Side-chain changes in a minibinder against a helix-turn-helix regulator

The target was a helix-turn-helix transcriptional regulator from Alphaproteobacteria, possibly one domain of the full protein. Its site combined a long, alanine-rich helical stretch near the C-terminus with a short loop and neighbouring helices earlier in the chain.

Target sequence: MKKLLPTKAVREICGISEMTLWRWLHDDGLGFPKPVVIRNRRYWDADHIEAFRARVFRTALHGAQDAGRRAAS

The 87-residue starting binder: SLEEYKRILILALKQGEKVVDKKVRRKLRKIKRKVKKAKSIKELIKVAEELKKYLQKMQRESKFQLWVFAYMEEIVNILLKEMRIEA

Computed backbone of the complex, before any changes:
């Protein structure tokens, strides 16, 4: 079962203003999930929102962890 | 190596700049400039410590985007540990 989040919930989860949400949606390079529109209301898949948050820093975190392993050898 | 640590910090700062508000983005850009200018691991440690202090402040004082500052601090902590060993 996919949980759908309305705009207010997305803003609270991500900790952003409506202006920042607009910026994220219009930043092609950011990869922020697109909403579906149902009866003129926007909804996001909750799992896609969480995946976005985890993805933002994934490469840098893995790079730092790998650097630590190499230094230990 | 110095260049690997710089690349990782710059990447973390770039990703943070994409998702934060304007005031925080300006601060991250200033710190990123200092990262780019560092010529030794000791210099880079000082910049990373400045960044860590700022991230901790934001986590204490801001109700917004704690997830951003927490992820960035984790990256910084890992790098500081390794840089202090290598320095």
């Amino acid at each position: 079962m996919k949980k759908l989040l309305p705009t207010k919930a997305v803003r609270e989860i991500c900790g952003i203003s409506e202006m920042t949400l607009w910026r994220w949606l219009h930043d092609d390079g950011l990869g922020f999930p697109k909403p579906v529109v149902i009866r003129n209301r926007r909804y996001w898949d909750a799992d896609h929102i969480e995946a976005f948050r985890a993805r933002v820093f994934r490469t840098a975190l893995h790079g730092a962890q790998d650097a630590g392993r190499r230094a230990a050898s | 190596s110095l260049e690997e640590y710089k690349r990782i910090l710059i990447l973390a700062l770039k990703q943070g700049e994409k998702v934060v508000d304007k005031k925080v983005r300006r601060k991250l850009r200033k710190i990123k400039r200092k990262v780019k200018k560092a010529k030794s691991i000791k210099e880079l440690i000082k910049v990373a410590e400045e960044l860590k202090k700022y991230l901790q402040k934001m986590q204490r004082e801001s109700k917004f985007q704690l997830w951003v500052f927490a992820y960035m601090e984790e990256i910084v902590n890992i790098l500081l540990k390794e840089m202090r060993i290598e320095a």

All structures and changes in binding described here were computed from predicted interfaces, and none was measured. Each variant was built on and compared with the best design so far, called the parent.

I75Y+E82L ranked far lower than the starting design. Binder I75 had rested against target F57, A60 and L61, and binder E82 against target G68, but the variant could not be placed reliably. Tyrosine may have been too bulky for that nonpolar patch, although neither mutation was tested alone.

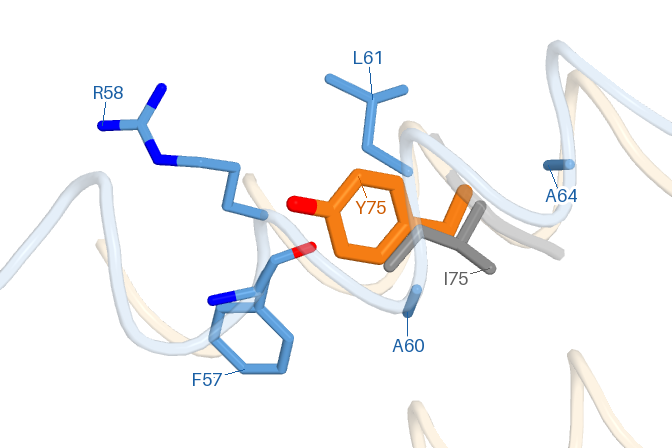
I75Y beside target F57, A60 and L61, with the old side chain in gray, the new one in orange and target residues in blue. Only one of the repeated predictions is pictured each time, with dashes for its possible hydrogen bonds; only those that persist from model to model count as bonds in the text.

With L11A+W67F, predicted affinity decreased. Alanine lost the leucine's contacts with target T59 and A60. Phenylalanine lay against target C14, W24 and R53, but lacked the ring NH that let tryptophan hydrogen-bond to the C14 backbone. Either loss could explain the drop.

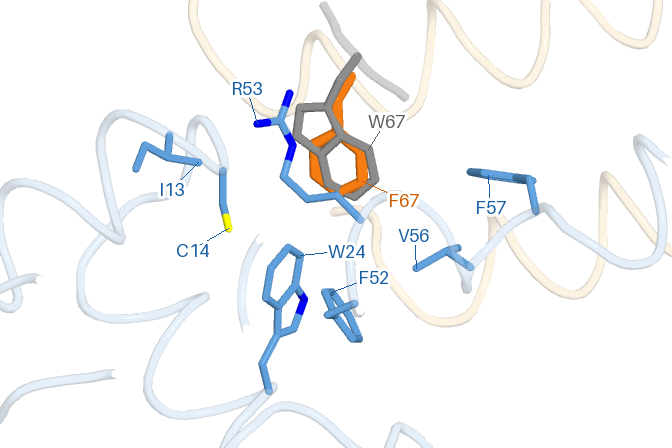
W67F among target C14, W24, R53 and V56.

I8M+L11F underperformed badly in silico. The original pair had covered target T59, A60, G63 and A64, and no dependable binding geometry emerged for the replacements. Such small target residues let helices approach closely, so longer or bulkier side chains may not have fitted.

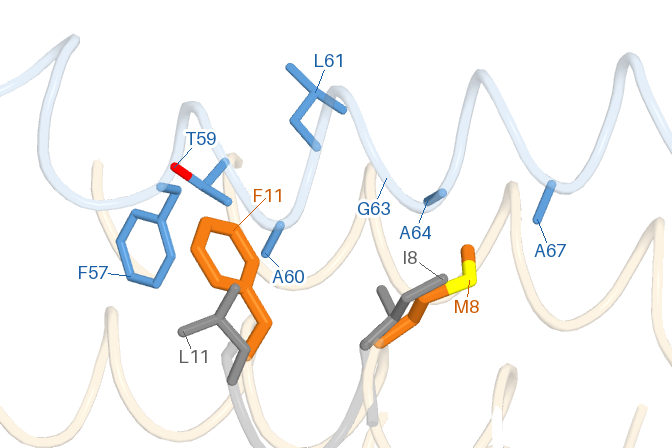
I8M+L11F laid onto the parent's pose, near target T59, A60, G63 and A64.

V19I+M72G also ranked far lower. Binder V19 had touched target W24 and V56, while binder M72 had leaned on target F57. The new contacts were uncertain, but glycine removes a side chain and tends to destabilize helices, making it a plausible, unproven cause.

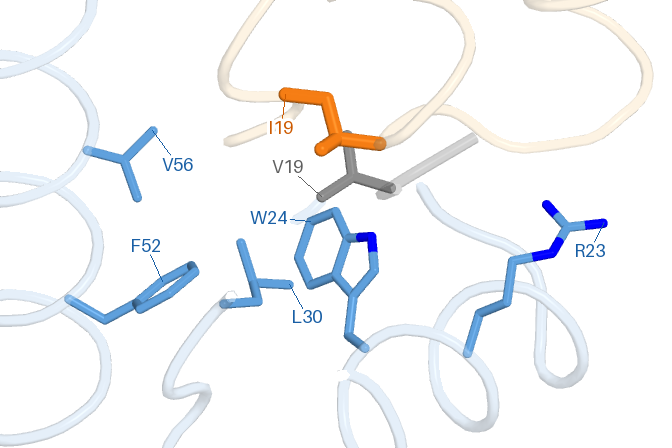
V19I near target W24, L30 and V56.

R25Q+Y71Q left the ranking essentially unchanged, and the parent stayed. Glutamine at binder position 25 removed a positive charge near target R23 and only grazed that residue. At 71, glutamine met target F57 as tyrosine had, suggesting that this contact did not require a ring.

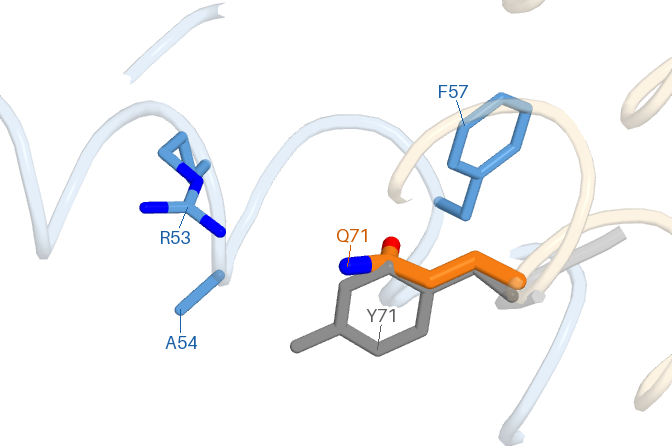
Y71Q beside target R53, A54 and F57.

F64Y+Q65Y increased predicted affinity and became the parent. In this binder loop, Y64 extended the phenylalanine's contact with target G15 to I16 and S17. Binder Y65 stayed against target I16, formed a backbone-to-backbone hydrogen bond with G15, and hydrogen-bonded to target T20, which lost its bond to binder D21. Tyrosine offers both a broad ring and a hydroxyl, which probably suited this partly polar surface, though the credit belongs to the pair.

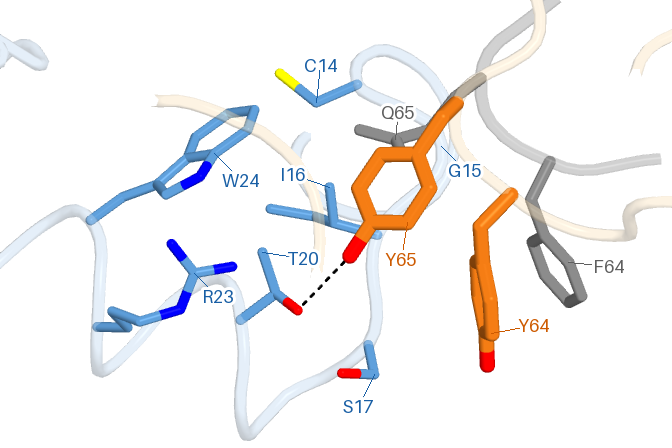
F64Y+Q65Y against target G15, I16, S17 and T20.

Adding Y64H+E74F caused a large decrease in predicted affinity. Binder Y64 had covered target G15 through S17, and binder E74 had touched target L61. The variant's placement was too uncertain to show whether the smaller ring at 64 or the new ring at 74 was responsible.

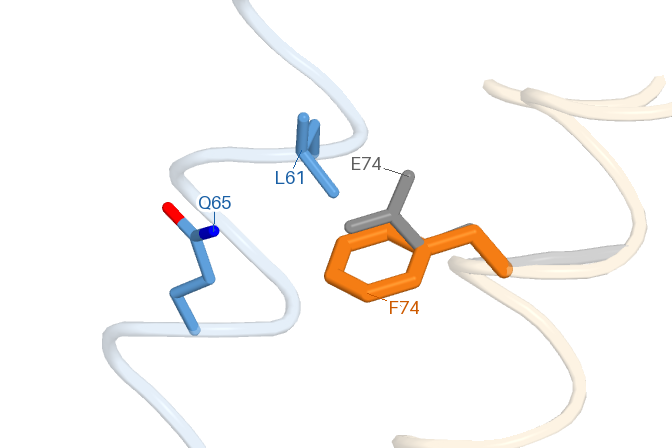
E74F laid onto the parent's pose, near target L61 and Q65.

K18R ranked about level with the parent and was not kept. Where lysine had only brushed target R23 and L30, arginine made a backbone hydrogen bond to R23, a salt bridge with target D27, and contacts with G29 and L30. The added contacts brought no clear predicted benefit.

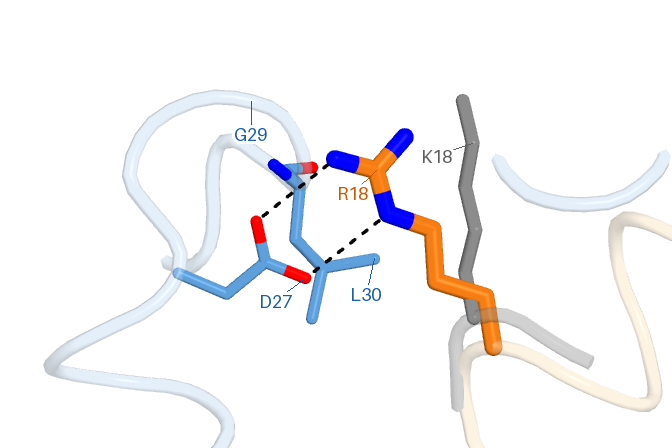
K18R near target D27, G29 and L30.

Q15N+W67Y fell far below the parent in silico. Binder Q15 had touched target V56 and F57, while binder W67 had met both, along with target R53, and hydrogen-bonded to the C14 backbone. No trustworthy complex emerged. Asparagine has less reach and tyrosine places its hydrogen-bond donor differently, so either may have disturbed this cluster.

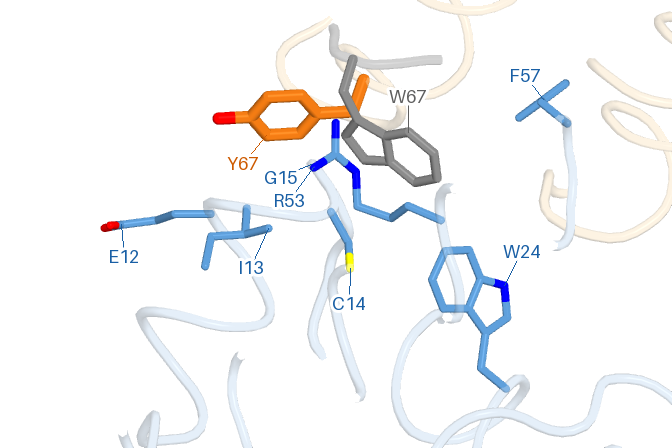
W67Y among target C14, W24, R53 and F57.

V68I+E82K made little difference to predicted affinity and was set aside. Isoleucine kept valine's contact with target F57. Lysine traded glutamate's contacts with target G68 and A71 for hydrogen bonds to the target backbone at A64, Q65 and A67. Meanwhile binder E4 lost its salt bridge with target R70, so gains and losses may have cancelled.

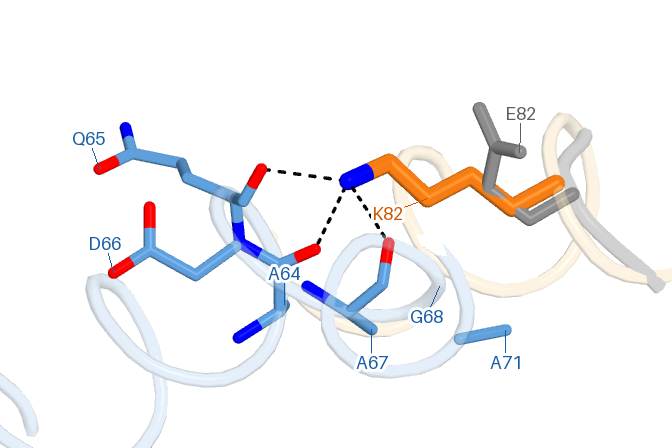
E82K beside target A64, Q65, A67 and G68.

K18I+E74I ranked much lower. The parent's lysine had lightly touched target R23 and L30, and its glutamate had met target L61. Those modest contacts do not explain the drop, and the variant's own could not be established.

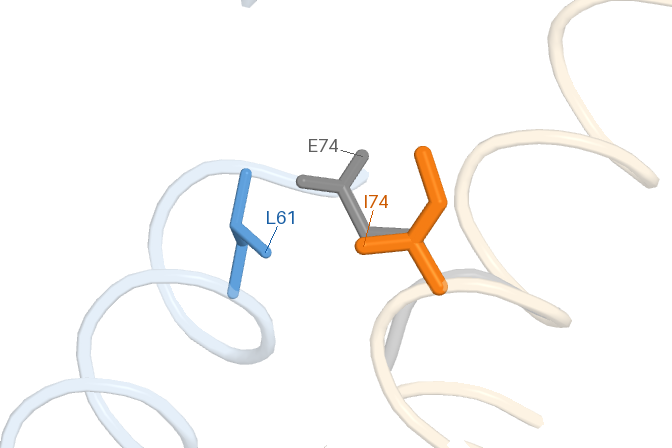
E74I laid onto the parent's pose, next to target L61.

I8R alone sharply decreased predicted affinity. Isoleucine had sat against target G63 and A64. Arginine still touched A64 and hydrogen-bonded to its backbone, but binder L79 lost target A64 and binder Q15 lost target V56. A long, charged side chain probably fitted poorly against this close, nonpolar surface.

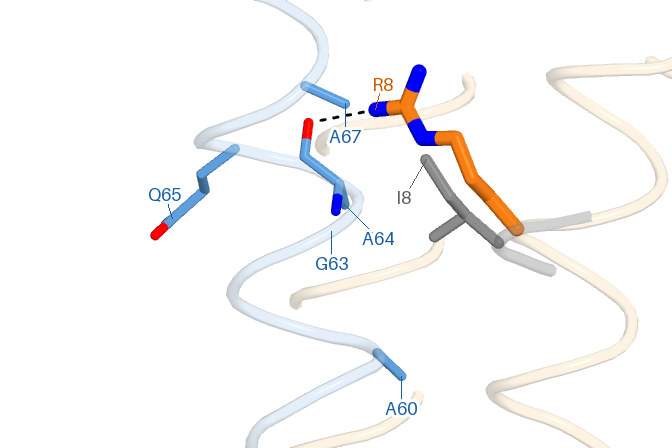
I8R near target A60, G63 and A64.

V19L+E82H outperformed the parent in silico and replaced it. Valine had touched target W24 and V56, whereas the longer leucine reached W24, L30, F52 and F57 and added a backbone hydrogen bond to target R23. Histidine hydrogen-bonded to the backbone of target G68, which glutamate had simply touched. Binder D21 also regained its bond to target T20 and formed a salt bridge with R23. Better filling of the hydrophobic pocket is a likely explanation, but leucine was never tested alone.

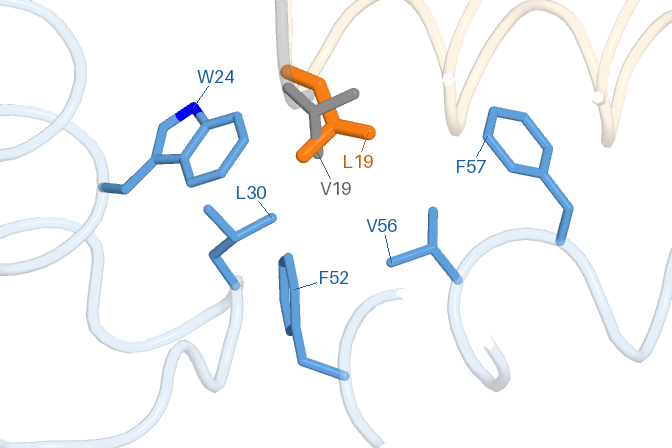
V19L among target W24, L30, F52, V56 and F57.

H82A ranked higher again and was carried forward. Alanine gave up the hydrogen bond to target G68 and only skimmed A67, G68 and A71, while binder I85 gained contact with target A71. A small side chain may have let the end of the binder helix settle against the target.

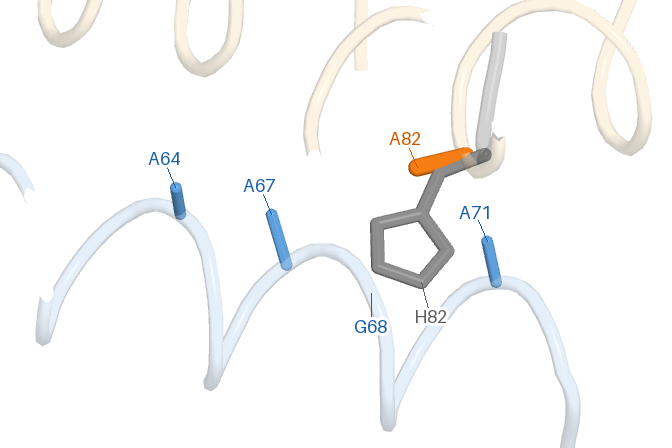
H82A facing target A67, G68 and A71.

With V20T, predicted affinity held about steady, and the parent was retained. The hydrogen bond from this binder position to target R23 survived, as one would expect of a backbone interaction. Binder Q15 regained target V56, while binder D21 lost its salt bridge with target R23.

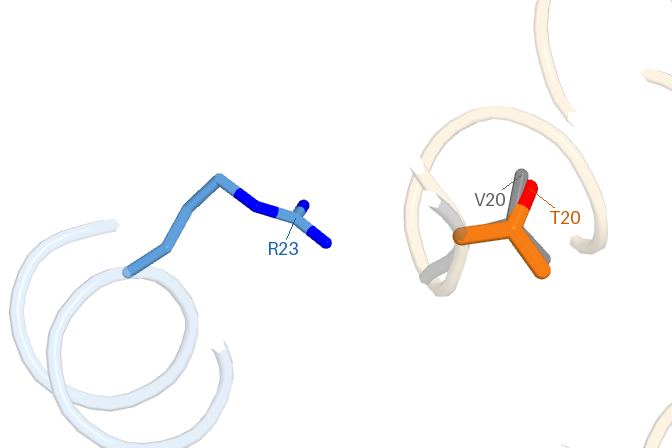
V20T next to target R23.

Y71Q on its own roughly tied with the parent in silico and was not adopted. Glutamine again preserved the contact with target F57, consistent with the earlier paired variant.

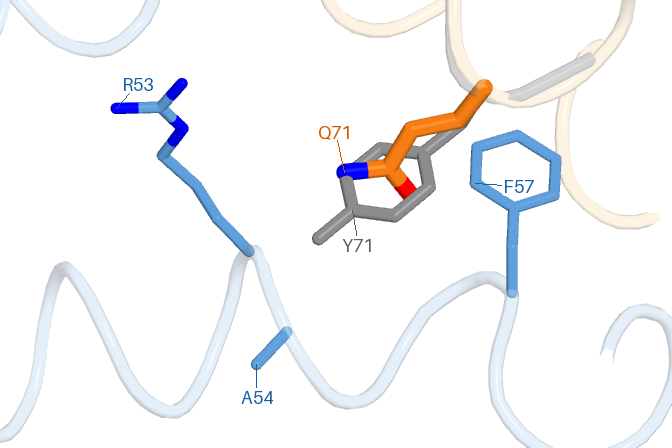
Y71Q near target R53, A54 and F57.

The best design overall was V19L+F64Y+Q65Y+E82A relative to the start. It ranked far higher than the starting binder, and its interface was predicted with confidence.

Final sequence: SLEEYKRILILALKQGEKLVDKKVRRKLRKIKRKVKKAKSIKELIKVAEELKKYLQKMQRESKYYLWVFAYMEEIVNILLKAMRIEA

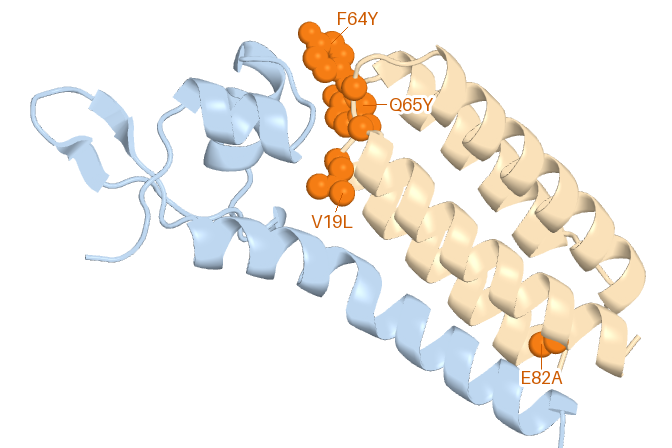
The final complex, with the target in pale blue, the binder in pale orange and side chains that differ from the start as orange spheres.

For this target, the predictions favored nonpolar side chains of moderate size along the alanine-rich helix: binder I8, L11 and I75 against the target surface from F57 to A64, followed by a small alanine at binder position 82. They favored designs with leucine at 19 reaching the pocket around target W24 and F52, tyrosines at 64 and 65 over the target's G15 loop, and tryptophan at 67 bonding to the target's C14 backbone. Much of this evidence came from paired mutations, so the individual preferences are clearest at binder positions 8 and 82.

The predictions disfavored arginine at binder position 8, as well as pairs that put aromatic rings at 11 or 75, glycine at 72, a smaller ring at 67 or a hydrophobic residue in place of E74. They were largely indifferent to K18R, V20T and Y71Q, and extra hydrogen bonds or salt bridges were no guarantee of higher predicted affinity.